Q: The target is a small secreted protein from Methylocystaceae, possibly just one domain of it. Its sequence is: MISRRMTILALGLGLGLGAFAQPAVADPNYLEQAISDTKEAIAAGKQMESASFVEHIDDAYDHARSAVWQTPVDPIRKGIKYLRKAAKLAKGTSLDKRIDKATEQAELALEQFQSVK

The starting design is a 92-residue minibinder: STRARILAVFDPLRELDREYRRLKAAREAARGAPLSREEARRLRRQYGRAYRRTLLEGMRRERLSPAERRVAEAEAGEDYREFIRRHFGDAD

The two are predicted to dock like this:
């Protein structure tokens, strides 16, 4: 059950108002969620927990896709590309080196998302 | 606003994606192995039917214009192909 997202969907109707408050900048609700998910992924990757890493990366990707739809700015697009690479690396069969490289990509994604003013 | 209505179409699709990737992961965990080709194909078809139904219902509920529908369908199509590539290994 994913009904705890109901509150976010109600605030999601207010995402347009958030975009009004920061024209040319992504709505903090979706972007903030992508940032939080990316941080959780990095923590999981540093603990070599690849399944948890991939789950958080996939959550971050979904939130970032919503964020870029609201405000199509390059840092969000670049962060999405880094998340795609992180997911691809983490789903391979070479475990420790791939998760380290995947975590590096997640850190690059985080840097891009956090650079949105 | 137009952006909010279009996001209202995409939000259920994002939830469907989360539901199906977690369902696949749970089945693989229970097996201790990746899904068989037949199991993956069946799950992918179930997802595809649910995805199209959810998209069409969302666009109708949000009363998208024909131009807005074309945009939503194009974006959802890209999302769908990317999801298949990430989780099922094929573009189909």
């Amino acid at each position: 059950m994913i009904s705890r997202r109901m509150t976010i969907l109600a605030l999601g109707l207010g995402l347009g108002l958030g975009a009004f408050a920061q024209p040319a900048v992504a709505d903090p609700n979706y972007l903030e969620q992508a940032i939080s998910d990316t941080k959780e992924a990095i923590a999981a990757g540093k603990q070599m927990e690849s399944a948890s890493f991939v789950e958080h990366i996939d959550d971050a990707y979904d939130h970032a896709r919503s964020a870029v739809w609201q405000t199509p700015v390059d840092p969000i697009r670049k962060g999405i590309k880094y998340l795609r690479k992180a997911a691809k690396l983490a789903k391979g069969t070479s475990l420790d080196k791939r998760i380290d490289k995947a975590t590096e990509q997640a850190e690059l994604a985080l840097e891009q998302f956090q650079s949105v003013k | 606003s137009t952006r909010a209505r279009i996001l209202a179409v995409f939000d259920p699709l994002r939830e469907l994606d989360r539901e199906y990737r977690r369902l696949k992961a749970a089945r693989e965990a229970a097996r201790g192995a990746p899904l068989s080709r037949e199991e993956a194909r069946r799950l992918r078809r179930q997802y595809g039917r649910a995805y199209r139904r959810t998209l069409l219902e969302g666009m109708r509920r949000e009363r998208l214009s024909p131009a807005e529908r074309r945009v939503a369908e194009a974006e959802a199509g890209e999302d769908y192909r990317e999801f298949i590539r990430r989780h099922f290994g094929d573009a189909d």

Where does it sit?

A: Its first and third helices lie against a mostly helical surface. There the target offers aromatic Tyr30 and Trp69, an acidic strip of Glu55, Asp58, Asp59 and Asp62, and basic Arg65, Arg84 and Lys91. All structures and changes in binding here come from computation, not measurement. Each mutant is compared with the best binder so far, called the reference.

Q: What does D17K do?

A: Asp17, in the binder's first helix, sits near the target's similarly charged Asp62. The replacement is expected to help greatly. Lys17 forms a salt bridge with that aspartate, and the binder shifts. Turning repulsion into attraction probably explains the gain, and this mutant becomes the reference.

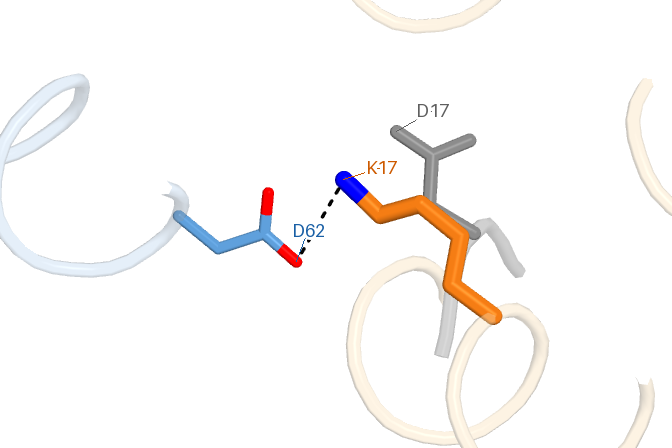
D17K beside target Asp62, with the old side chain gray, the new one orange and target residues blue. In every panel, a dashed line is a polar contact in that particular model; the discussion ignores those that don't recur across predictions.

Q: What about P12Q+H87R?

A: The binder's Pro12 has no lasting contact, while His87, in the third helix, hydrogen-bonds to target Asp58. The pair is expected to help, and both are kept. Gln12 stays free of the target, and Arg87 makes a salt bridge with that same aspartate. Charge pairing may contribute, as may removing a proline from the first helix, but their effects are not separated.

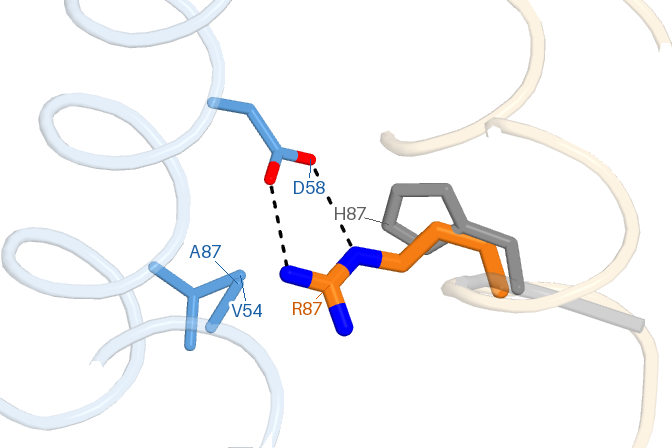
H87R with target Val54, Asp58 and Ala87.

Q: And D11V?

A: Asp11, in the first helix, rests against target Tyr30 and hydrogen-bonds to it. Valine is expected to hurt badly, so it is dropped. It only grazes the tyrosine, and its side chain cannot accept a hydrogen bond, which is probably the cost.

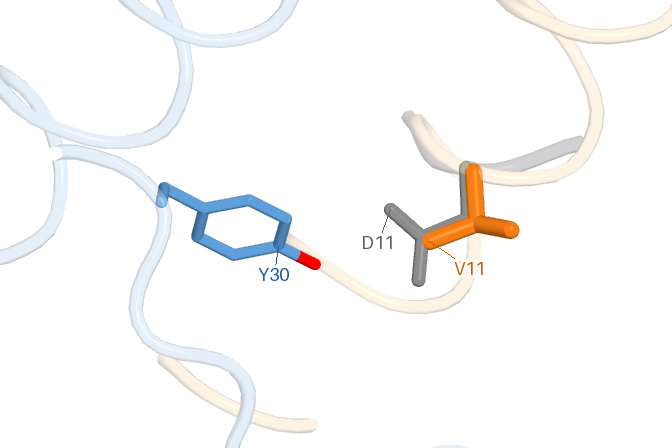
D11V near target Tyr30, with the old binder laid onto the new pose.

Q: How does I6V+R14P fare?

A: Both lie in the first helix, where Ile6 touches target Trp69, and Arg14 lies against target Asp62 and His63, hydrogen-bonding to the histidine. This mutant is expected to hurt severely and is discarded. It cannot be placed reliably, so its contacts are unknown. Proline plausibly disrupts the helix, though the smaller valine may also matter.

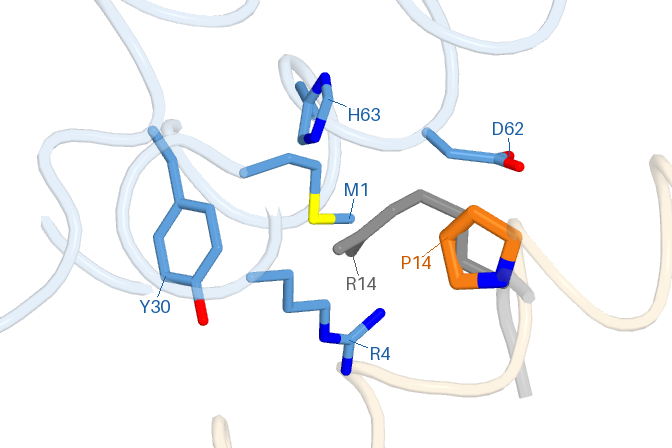
R14P laid onto the earlier pose, with target residues including Asp62 and His63.

Q: What happens with D11A+R44K+E75D?

A: Asp11 bonds to target Tyr30, and Arg44, in the second helix, has no regular partner. Glu75, in the third, pairs with target Arg65 and touches target Trp69. Together the replacements are expected to hurt, and the reference stands. Asp75 keeps both partners and Lys44 gains none, while Ala11 loses the tyrosine, making it the likeliest cause.

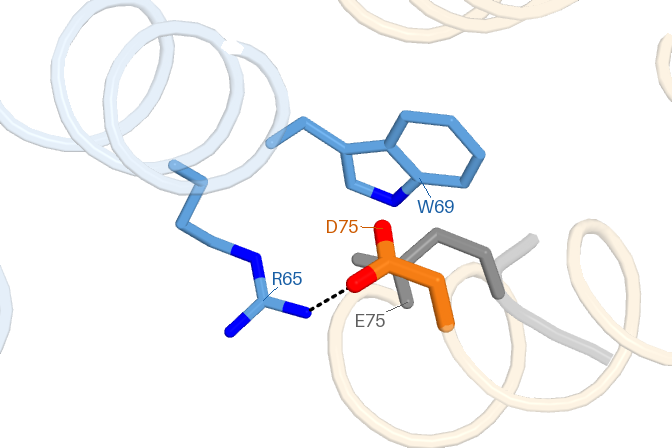
E75D with target Arg65 and Trp69.

Q: And D11S+E78H?

A: Asp11 has its bond to target Tyr30, while Glu78, in the third helix, only brushes target Arg65. The combination is expected to hurt and is not kept. His78 gains a hydrogen bond to that arginine, but Ser11 loses hold of the tyrosine. Serine is polar, yet may lack the reach or charge needed here.

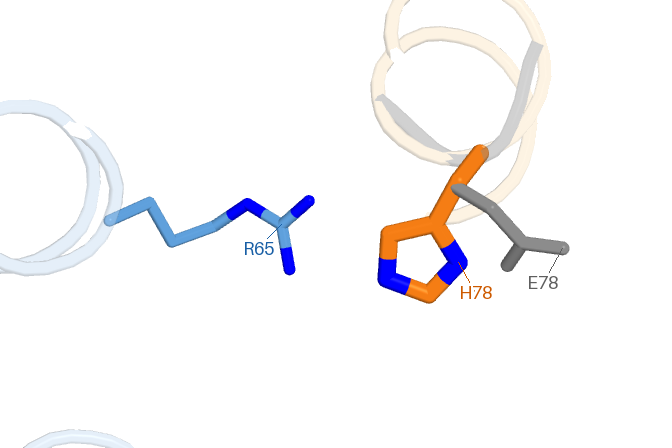
E78H beside target Arg65, with the old binder superimposed on the new pose.

Q: What comes of L7E+R14K?

A: Leu7, in the first helix, nestles among the target's Tyr30, Ser66, Trp69 and Gln70, and Arg14 bonds to target His63. These replacements are expected to hurt a great deal, so neither stays. Glu7 retains only the tyrosine. Lys14 still lies against target Asp62 and His63 but bonds to target Ser66 instead. Putting a charge among aromatic rings is probably costly, although the lysine may share the blame.

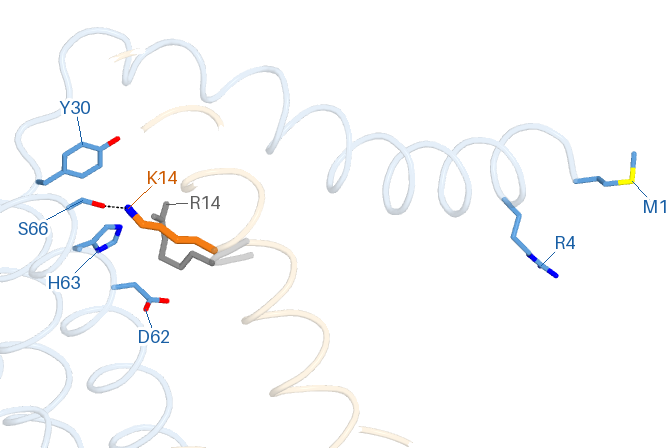
R14K with target residues including Asp62, His63 and Ser66.

Q: What about D11L+E75V?

A: The original binder acids make a hydrogen bond to target Tyr30 and a salt bridge to target Arg65, respectively. Replacing both is expected to hurt heavily, and the reference is unchanged. No trustworthy arrangement emerges, so contacts cannot explain the result, though neither hydrophobic side chain could make those polar bonds.

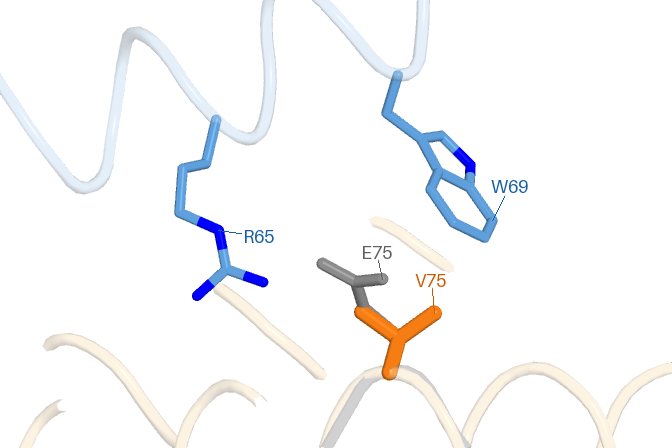
E75V laid onto the earlier pose, beside target Arg65 and Trp69.

Q: How does R14Q+E78W+D90W compare?

A: Arg14 contacts target Asp62 and His63, Glu78 skims target Arg65, and Asp90, in the third helix, pairs with target Lys91. The mutant is expected to hurt and is set aside. In a shifted pose, Gln14 keeps the histidine bond, Trp78 leans on target Arg84, and Trp90 finds no stable partner. Losing charges that complement the target may outweigh the new packing.

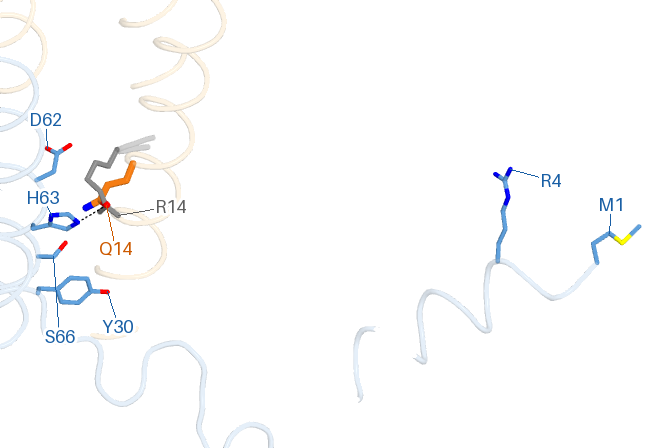
R14Q with target residues including Tyr30, Asp62 and His63.

Q: And E19Y?

A: Glu19, in the first helix, makes no persistent contact. The replacement is expected to leave binding about the same and is not adopted. Tyr19 finds no lasting partner either, which probably explains the indifference.

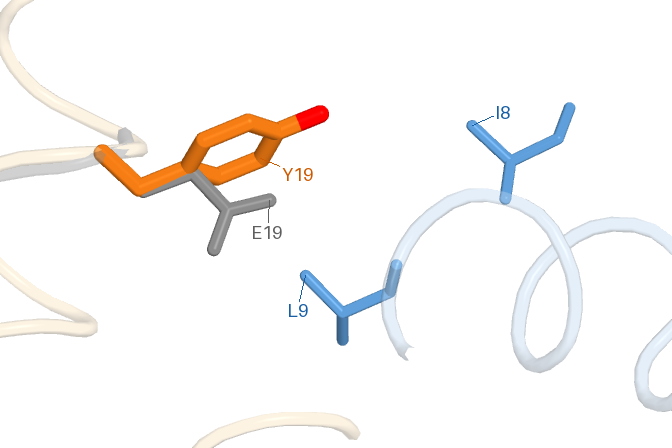
E19Y with target Ile8 and Leu9, the old binder overlaid on the new pose.

Q: What does R85E do?

A: Arg85, in the third helix, only just reaches target Lys91. Reversing its charge is expected to help, giving a new reference. Glu85 hardly touches the lysine either, but the binder's nearby Glu82 gains a hydrogen bond to target Tyr61 and salt bridges to target Arg65 and Arg84. Removing a positive charge near this basic patch may let the helix settle better.

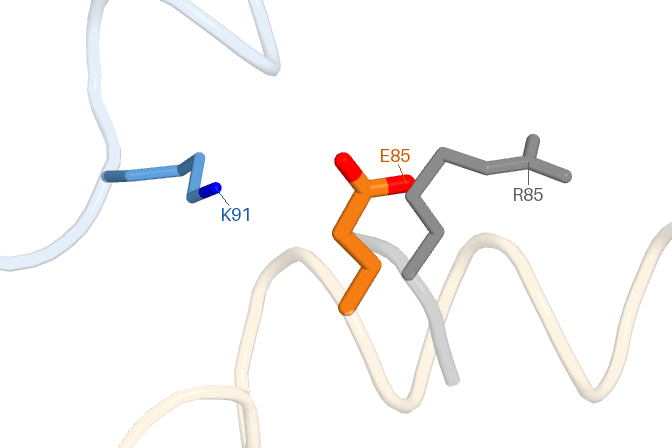
R85E near target Lys91.

Q: What about D11A alone?

A: Asp11 still bonds to target Tyr30. Alanine is expected to hurt sharply and is rejected. That contact disappears, the pose shifts, and the binder's Arg14 trades its bond to target His63 for one to target Ser66. As with valine, the loss suggests that the aspartate helps position the first helix.

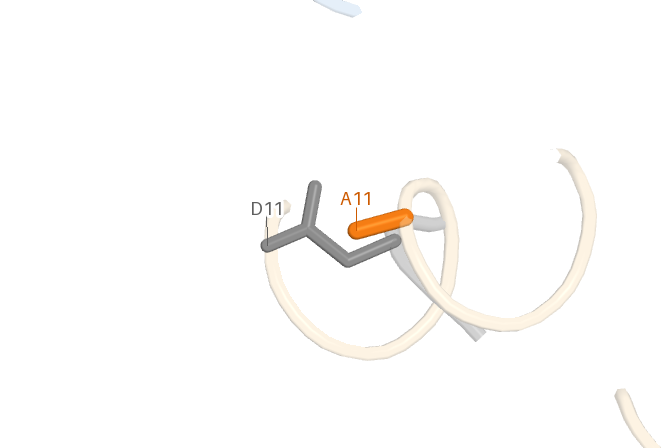
D11A, with the old binder laid onto the new pose and no target residue near enough to draw.

Q: And L23R+A25R+R45D?

A: Leu23 and Ala25 sit in the binder's first helix and Arg45 in its second, none consistently touching the target. The set is expected to help, and all three carry forward. The pose shifts, and Arg25 pairs with target Glu55 as the binder's Arg22 loses that partner. Arg23 and Asp45 remain unengaged, while binder Arg87 gains a hydrogen bond to the backbone of target Ala87. The new salt bridge is a plausible contributor, but no replacement can take sole credit.

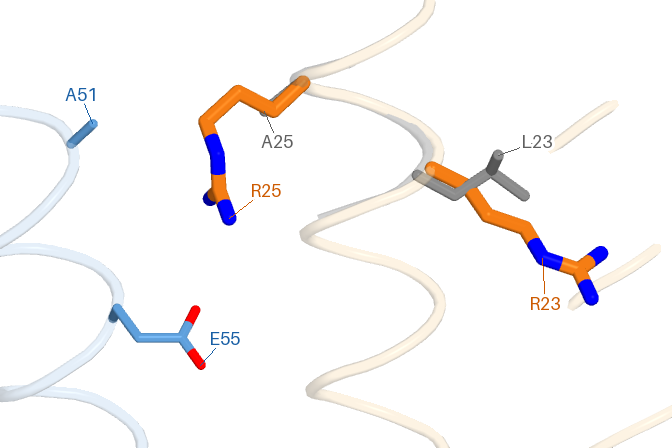
A25R and L23R with target Ala51 and Glu55, the old binder overlaid on the new pose.

Q: What happens with S1Q+T2Y+V71D?

A: Ser1 and Thr2, at the binder's tip, have no regular partners, and Val71, in the third helix, rests on target Trp69. This mutant is expected to hurt greatly and is dropped. The tip stays free and Asp71 still meets the tryptophan, but the pose shifts and salt bridges from binder Asp79 to target Arg65 and binder Glu85 to target Lys91 vanish. A carboxylate probably pays to shed water against the aromatic ring, though that effect is not isolated.

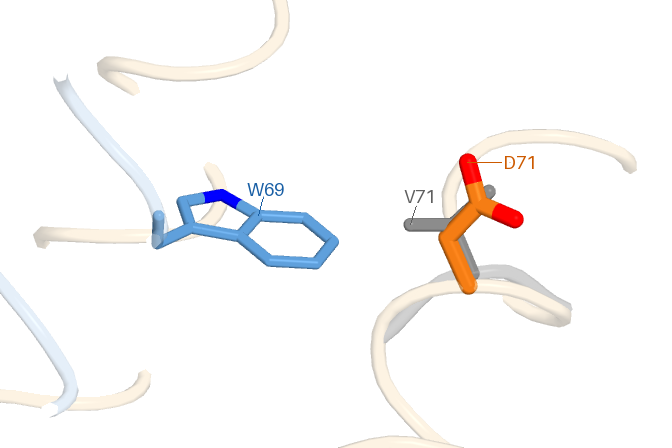
V71D against target Trp69, with the old binder superimposed on the new pose.

Q: How about L7V+R18K?

A: Leu7 touches the target's Tyr30, Ser66 and Trp69, and Arg18, further along the same helix, pairs with target Asp59. The two are expected to hurt severely, so the reference holds. With the binder shifted, Val7 reaches only the tyrosine and Lys18 scarcely meets the aspartate. Both keep their chemical class but are shorter, suggesting that reach matters at one or both positions.

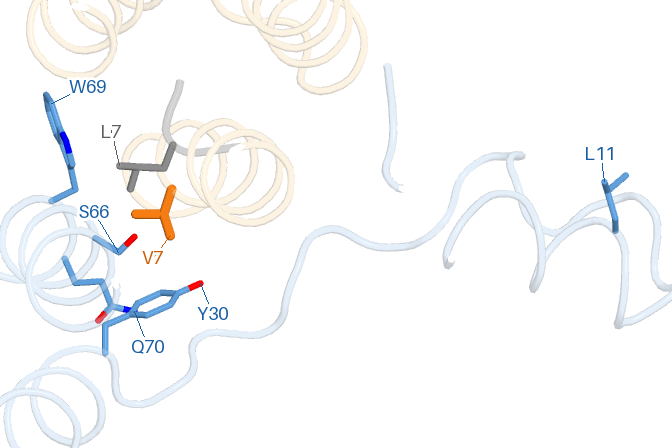
L7V with target residues including Tyr30, Ser66 and Trp69.

Q: And E85V+R87H?

A: In the current reference, Glu85 forms a salt bridge with target Lys91. Arg87 lies against target Val54, pairs with target Asp58 and hydrogen-bonds to the target backbone at Ala87 and Ala90. The replacements are expected to hurt badly and are not kept. The pose shifts, leaving Val85 in faint contact with the lysine and His87 with the aspartate. This end of the helix probably loses its anchoring.

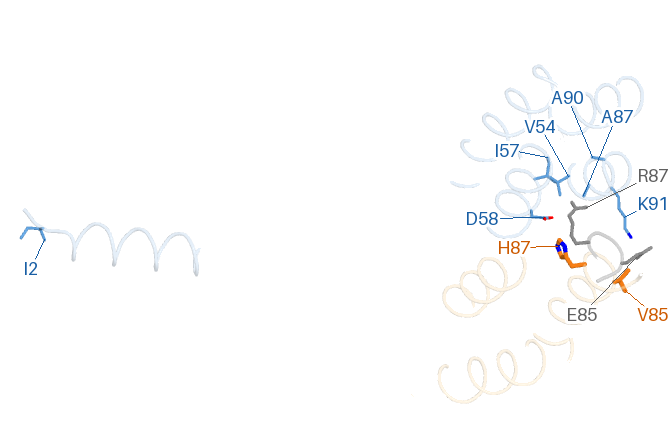
R87H and E85V with target residues including Val54, Asp58 and Lys91.

Q: Which design comes out best overall?

A: The one carrying P12Q+D17K+L23R+A25R+R45D+R85E+H87R. It is predicted to bind far better than the start, with a confidently modelled interface. Its sequence is: STRARILAVFDQLRELKREYRRRKRAREAARGAPLSREEARRLRDQYGRAYRRTLLEGMRRERLSPAERRVAEAEAGEDYREFIERRFGDAD

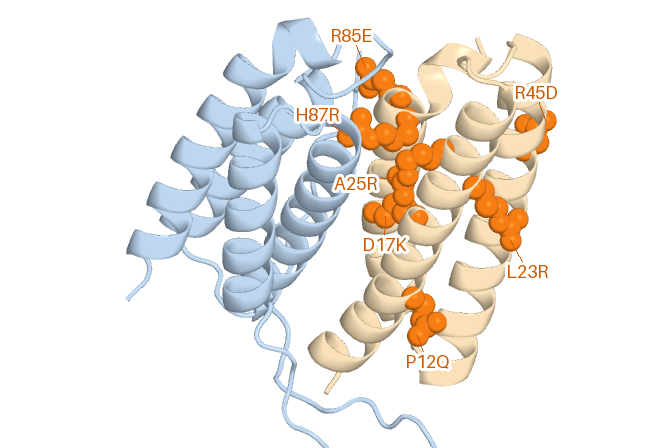
The final complex, with the target pale blue, the binder pale orange and side chains that differ from the start as orange spheres.

Q: So what does this target want from a binder?

A: The predictions favor long, positive side chains along the target's acidic strip. The clearest case is binder Lys17 opposite target Asp62, accompanied by the binder's Arg14, Arg18, Arg21, Arg25, Arg86 and Arg87. They also favor acids at binder positions 75, 79, 82 and 85, facing the target's Arg65, Arg84 and Lys91. Around target Trp69, the favored binder keeps hydrophobic Ile6, Leu7 and Val71, and it keeps Asp11 to hydrogen-bond with target Tyr30.

The predictions argue against replacing that aspartate or setting like charges face to face. Less certainly, since these replacements come in combinations, they disfavor acids at binder positions 7 and 71, proline within the first helix, and shorter side chains at 7, 14, 18 and 87.